Student: The target is RelE, the toxin of a bacterial addiction module. Which part of it does the nanobody face?

Tutor: A mostly helical patch near its N-terminus. Every structure here is a prediction, and every statement about binding is inferred from those models, with nothing measured.

Student: Here is the target: MNIIGLVVINLFIEQHPDVRSSLNVWIKATSKARWKNIIEIRQIYSHADAVGTCTVFNIKGNHYRLITKINYRTQTVSIEKVLTHAEYDKAKWKKGCDR

And here is the starting nanobody: QWQLVESGGGLVQAGGSLRLSCTASGFISRIDAMGWYRQTAGNEREWVAFIYRSGSAIYADSVEGRFTISRDNAKNTVYLQMNSLKPEDTAVYYCAALLEKSGTLLFTRYWGQGTPVTVSS

Folding the sequences together gives this model.
């Protein structure tokens, strides 16, 4: 799939260097993938969750969340945010998942 | 070769506003993102806001809702509108340009000279 917004990941890694290798693995897997729906994603990322227009991935166990928007027809994954577990629990990110 | 030229810094009272600008001039390869870092004395630079080639913007939590980044592609210029300024926004603000290497997390970062911003209480 085509990934858009890698700068978001890069800037997050500057603040959270420990997530770099887990995000790198996700990027490589996603770049090679041809996912048609969330069911196929869950074969690799079993805790992936669809929340409104967003698809959420667990990164480095429960430590981080990757908020994306996926267009399955164009095979495009857009990086919206990367969050710590604490930031995710505050739910501020859900507003961007309404449309 | 090319360079980043910042302007618009200065002294302002708390609650005030400033507008920073940054122009990329000279020979330019594709710039994937432009934005600002800031640095307070004794600390590392922290990113503040970035605008991607698509026009999408990202903000640090500390400035979201107060700062707005925008881009004028015709002038290769980005603007940072800083509203509701606080004493803790006092820093040297550095324009940065990011050039992505395809298919990797590798970025080349280019820096401006920095423009001081002082917010008095």
């Amino acid at each position: 799939m085509n990934i858009i917004g890698l700068v978001v990941i890069n800037l997050f890694i500057e603040q959270h260097p420990d997530v770099r290798s887990s995000l790198n693995v996700w990027i490589k897997a996603t770049s090679k993938a041809r996912w048609k729906n969330i069911i196929e994603i869950r074969q690799i990322y079993s805790h992936a969750d669809a929340v409104g227009t967003c698809t959420v991935f667990n990164i480095k166990g429960n430590h981080y969340r990757l908020i994306t928007k996926i267009n399955y027809r164009t095979q495009t994954v857009s990086i919206e945010k990367v969050l710590t577990h604490a930031e995710y629990d505050k739910a501020k990110w859900k507003k961007g998942c309404d449309r | 070769q090319w360079q980043l030229v910042e302007s618009g810094g200065g002294l302002v009272q708390a609650g005030g506003s400033l507008r920073l600008s940054c122009t990329a001039s000279g020979f330019i390869s594709r710039i994937d993102a432009m934005g600002w870092y800031r640095q307070t004395a004794g600390n590392e630079r922290e990113w503040v806001a970035f605008i991607y080639r698509s026009g999408s913007a990202i903000y640090a939590d500390s400035v979201e809702g107060r700062f707005t980044i925008s881009r004028d592609n015709a002038k290769n210029t980005v603007y940072l509108q800083m509203n509701s300024l606080k004493p803790e926004d006092t820093a040297v603000y550095y324009c940065a340009a990011l050039l992505e290497k395809s298919g990797t997390l590798l970025f080349t970062r280019y820096w401006g000279q920095g423009t001081p911003v002082t917010v008095s209480s």

Numbering runs sequentially along each chain, without an antibody scheme. Each step mutates the baseline, the best binder so far. The first makes F107->M and R109->N in CDR3. What happens?

Tutor: Computed binding goes down. In the baseline, binder F107 rests against target N10, and binder R109 forms a salt bridge with target E14. The variant has no reliable placement on the target. Losing the charge pair is a plausible cause, but the mutations are not separated.

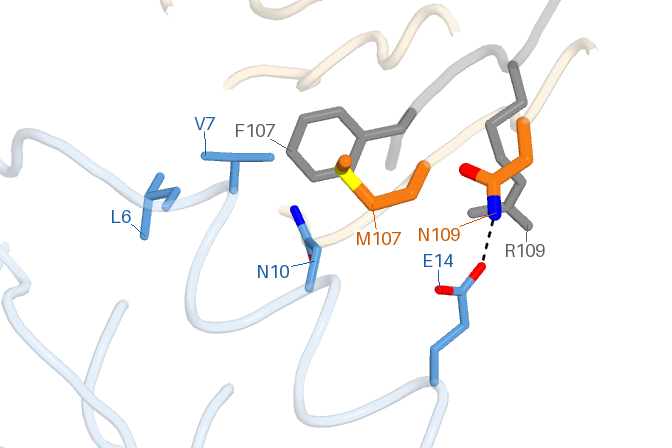
F107->M and R109->N near target L6, V7, N10 and E14, with old side chains gray, new ones orange and target residues blue. In every panel, a dashed line is a polar contact in that particular model; a bond that most other predictions lack is treated as absent in the text.

Student: What about A33->V in CDR1 with F50->M in CDR2?

Tutor: The pair is predicted to be deleterious. Binder A33 only grazes target V7, while F50 lies against target L11. The new pose is uncertain, so I can only suggest that flexible methionine supports L11 less well than a flat ring.

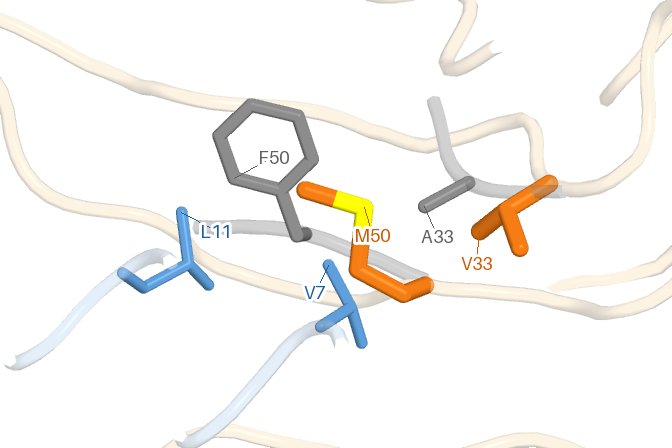
A33->V and F50->M beside target V7 and L11.

Student: And S102->R with G103->N, in CDR3?

Tutor: This is predicted to boost binding and becomes the baseline. Neither old residue had a steady target contact. Now R102 hydrogen-bonds to target N2, while N103 hydrogen-bonds to the backbone of target M1 and I3 and sits against I3 and S31. The loop seems to gain a polar hold on the N-terminus, though either mutation could be responsible.

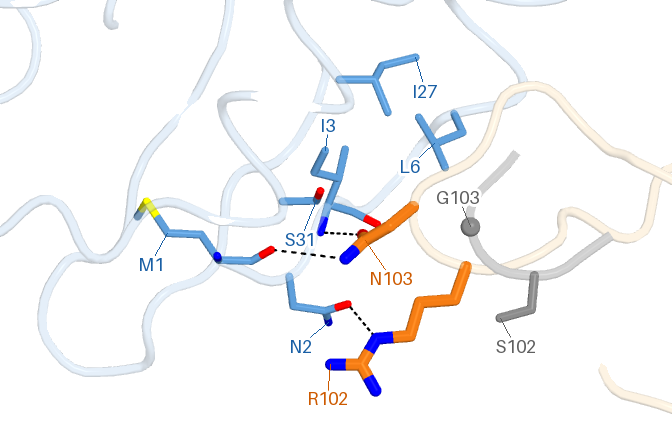
S102->R and G103->N with target M1, N2, I3 and S31.

Student: How does A33->Y fare in CDR1?

Tutor: It is predicted to be neutral, so alanine stays. Tyrosine touches target V7, as alanine does in this baseline. Binder L105 and F107 gain hydrophobic contacts, but W47 and E100 lose hydrogen bonds to the target backbone and L98 leaves V7. These changes may cancel.

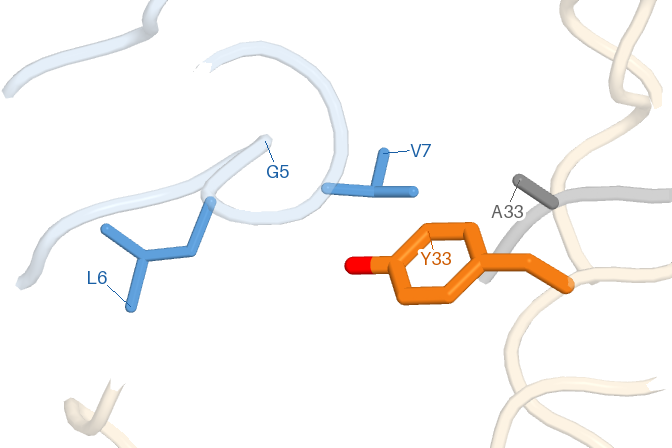
A33->Y beside target G5, L6 and V7.

Student: What comes of D32->N in CDR1 and E100->D in CDR3?

Tutor: They are predicted to diminish binding. Binder D32 has no steady partner, whereas E100 lies against target L6 and V7 and hydrogen-bonds to the V7 backbone. Aspartate keeps the charge but is a carbon shorter and may not reach. With paired mutations and no dependable pose, that remains a guess.

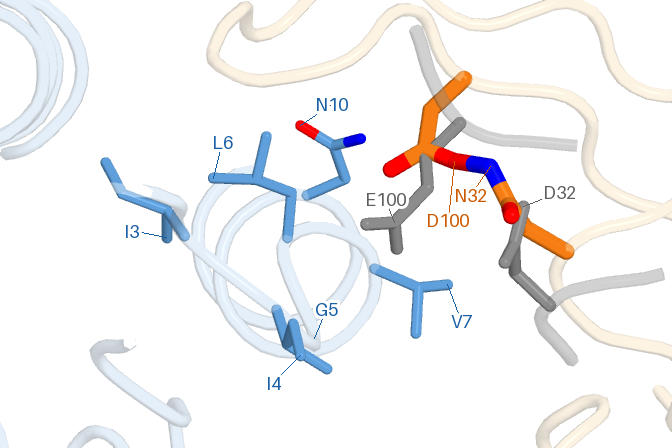
D32->N and E100->D, with target G5, L6 and V7 among the residues drawn.

Student: What does L105->V do in CDR3?

Tutor: It is inferior by the score. Leucine spans target I13, R20, N24 and I27, while valine keeps only I13 and N24. Binder N103 also loses some of its hold on the N-terminus. The shorter side chain probably cannot cover this helical surface.

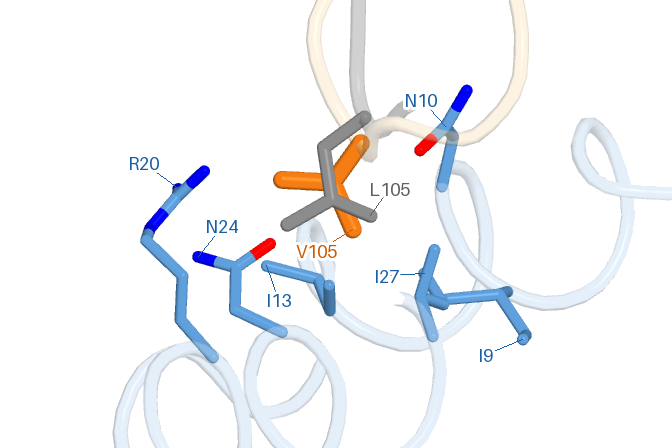
L105->V among target I13, R20, N24 and I27.

Student: And N103->R, in the same loop?

Tutor: Computed binding falls. Asparagine's contacts with target M1, I3 and S31 vanish, and arginine finds no lasting replacement. Binder E100 and L105 lose packing too. A compact amide, able to donate and accept hydrogen bonds, likely suits exposed backbone better than a long cation.

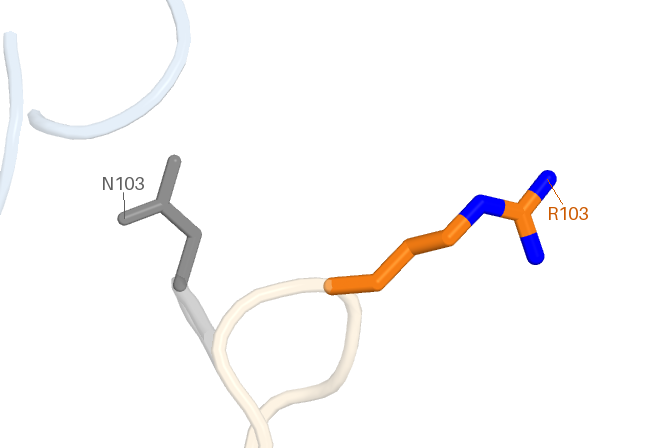
N103->R with the old binder laid onto the new pose, and no target residue near enough to draw.

Student: Suppose D32->N is paired with R109->G in CDR3?

Tutor: That is predicted to be strongly deleterious. Binder D32 has no steady contact to lose, but glycine removes the side chain that pairs with target E14, and the complex cannot be modelled with confidence. I suspect the salt bridge, although D32->N is never tested alone.

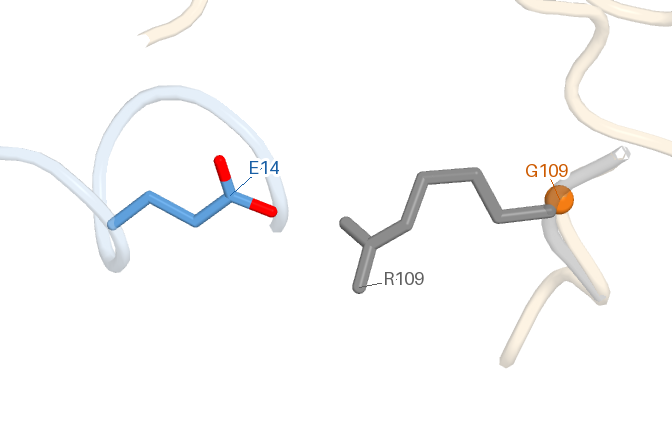
R109->G near target E14, with the variant laid onto the earlier design's pose.

Student: What about A33->W in CDR1?

Tutor: Computed binding is essentially unchanged, and the baseline stands. Tryptophan meets target V7 just as alanine does. Binder L105 and F107 gain contacts, while Y52 and L98 leave V7 and W47 loses its bond to the target L11 backbone. Extra bulk here seems merely to redistribute contacts.

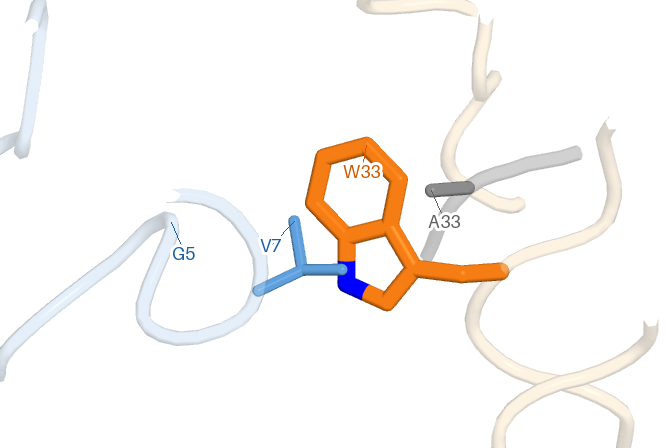
A33->W beside target G5 and V7.

Student: How does T104->F in CDR3 turn out?

Tutor: It is predicted to diminish binding sharply. Threonine only brushes target L6 and I27, yet with phenylalanine no trustworthy pose emerges. Those light contacts do not explain the drop. Perhaps the ring lacks room, or threonine helps shape the loop.

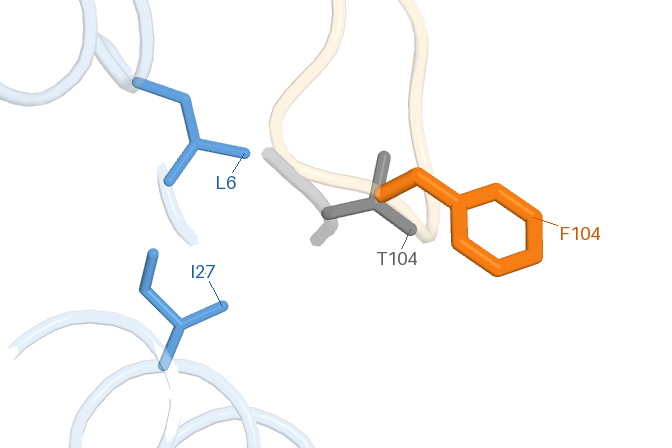
T104->F near target L6 and I27.

Student: And Y52->L in CDR2?

Tutor: It is far superior by the score and is carried forward. Both side chains contact target V7. With leucine, binder F107 also reaches target L6 and V7, although N103 loses its bond to the target M1 backbone. A smaller aliphatic residue may let this hydrophobic patch settle better, but the contacts only partly explain so large a gain.

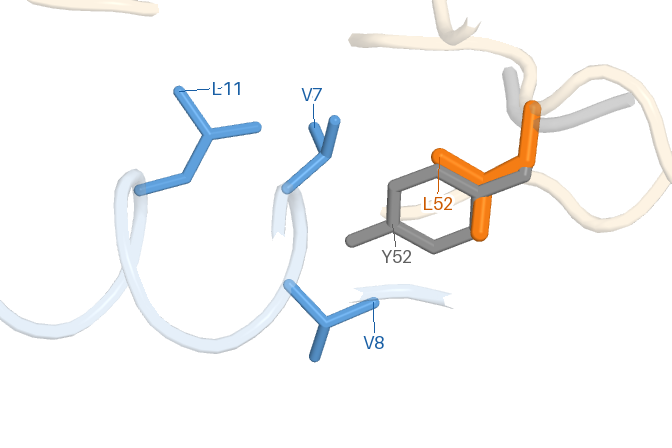
Y52->L with target V7, V8 and L11.

Student: What follows from I58->L, also in CDR2?

Tutor: The swap is predicted to be neutral, so isoleucine remains. The side chain moves from target L11 to V8, apparently trading one hydrophobic contact for a comparable one.

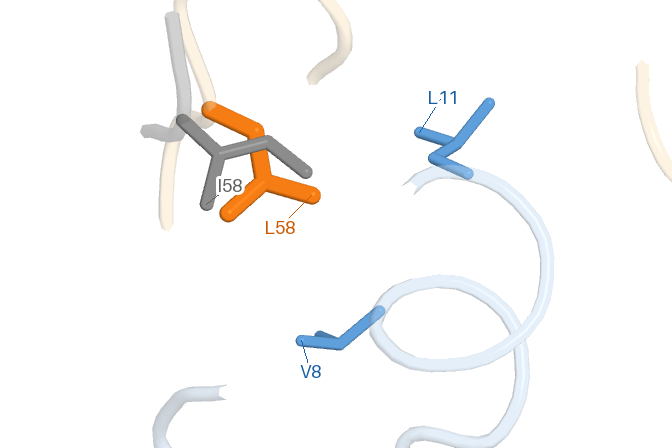
I58->L beside target V8 and L11.

Student: What about N103->G with F107->T, in CDR3?

Tutor: Computed binding goes down steeply. Glycine gives up the bond to the target I3 backbone and the packing against I3 and S31, and only skims L6 and I27. Threonine hydrogen-bonds to target N10 but lacks the ring's coverage of L6 and V7. Either loss could matter.

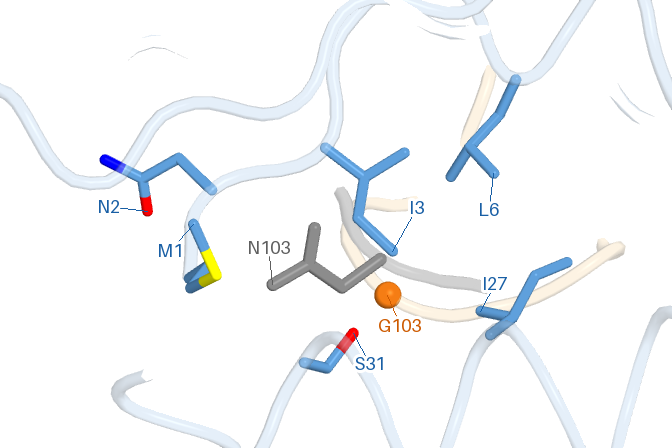
N103->G with target M1, I3, L6, I27 and S31.

Student: And E100->A with N103->D, in that loop?

Tutor: This variant is far inferior by the score. Neither new residue keeps a steady contact, so the bonds to the backbone of target I3, L6 and V7 are gone. Binder framework residues D61 and E64 form salt bridges with target K90 and K81 respectively, suggesting that the nanobody shifts once its loop anchors are lost.

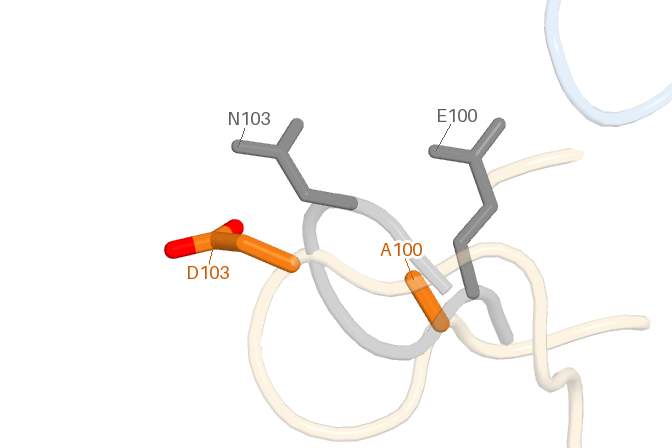
E100->A and N103->D with the old binder laid onto the new pose, and no target residue close enough to show.

Student: How do T104->I and R109->S in CDR3 compare with the baseline?

Tutor: Together they are predicted to be deleterious. Isoleucine, like threonine, hardly touches the target. Serine loses arginine's salt bridge to target E14 and hydrogen bond to N10, which seems the likelier cause. Elsewhere, binder L52 slides from target V7 to V8, and new contacts from E100 and N103 apparently do not compensate.

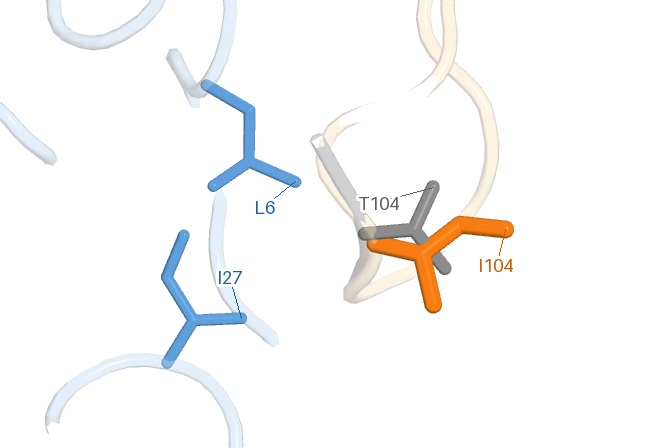
T104->I near target L6 and I27.

Student: What happens with L106->G and R109->K, both in CDR3?

Tutor: Computed binding goes up, giving a new baseline. L106 had no steady contact, whereas the G106 backbone hydrogen-bonds to target N10. Lysine drops arginine's bond to N10 but keeps the salt bridge with E14. Among other shifts, binder N103 regains the target M1 backbone and F107 exchanges target L6 for L11. Glycine may let the loop approach while lysine preserves the charge, though neither is isolated.

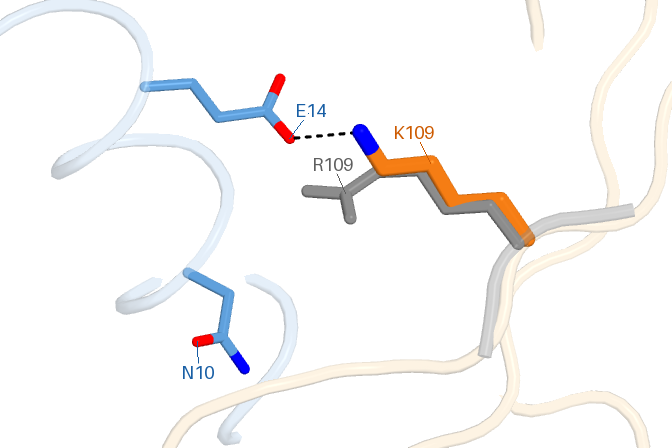
R109->K with target N10 and E14.

Student: And L99->T with F107->V, in CDR3?

Tutor: The pair is predicted to be beneficial and is kept. Position 99 has no steady target contact before or after. Valine stays against target N10 but gives up V7 and L11, while binder W47 regains contact with target E14 and E100 leaves G5. These contacts do not explain the gain, which might come from loop shape.

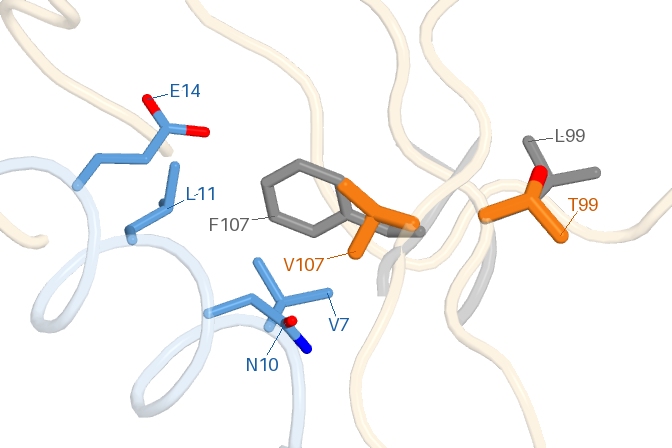
L99->T and F107->V with target V7, N10, L11 and E14.

Student: Which design comes out best overall?

Tutor: That one, which is far superior to the start by the score and has a confidently predicted interface. It carries Y52->L, L99->T, S102->R, G103->N, L106->G, F107->V and R109->K.

Its sequence is: QWQLVESGGGLVQAGGSLRLSCTASGFISRIDAMGWYRQTAGNEREWVAFILRSGSAIYADSVEGRFTISRDNAKNTVYLQMNSLKPEDTAVYYCAALTEKRNTLGVTKYWGQGTPVTVSS

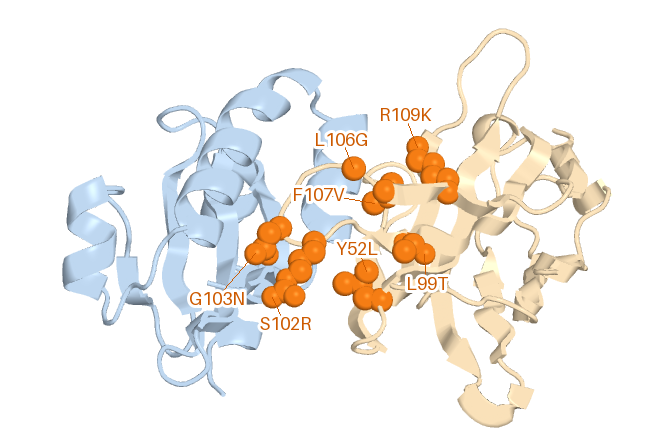
The whole final complex, with the target pale blue, the binder pale orange and side chains that differ from the start as orange spheres.

Student: So what does this target want from a binder?

Tutor: The predictions favor hydrophobic cover for target V7 and L11, supplied by binder A33, W47, F50, L52, I58 and L98. Leucine in place of tyrosine at 52 is the clearest single gain. Another leucine, at 105, has the reach to span target I13, R20, N24 and I27.

Around that core they favor polar anchors: glutamate at 100 for the backbone of target L6 and V7, asparagine at 103 for the backbone of M1 and I3, and a positive residue at 109 for E14, which binder Y37 also hydrogen-bonds. Glycine at 106 and valine at 107 meet target N10, though each arrived with another mutation.

They argue against shortening L105, replacing N103 or putting phenylalanine at 104. Changing E100 or removing the charge at 109 also looks costly, on the evidence of paired mutations, while large aromatics at 33 bring no predicted benefit.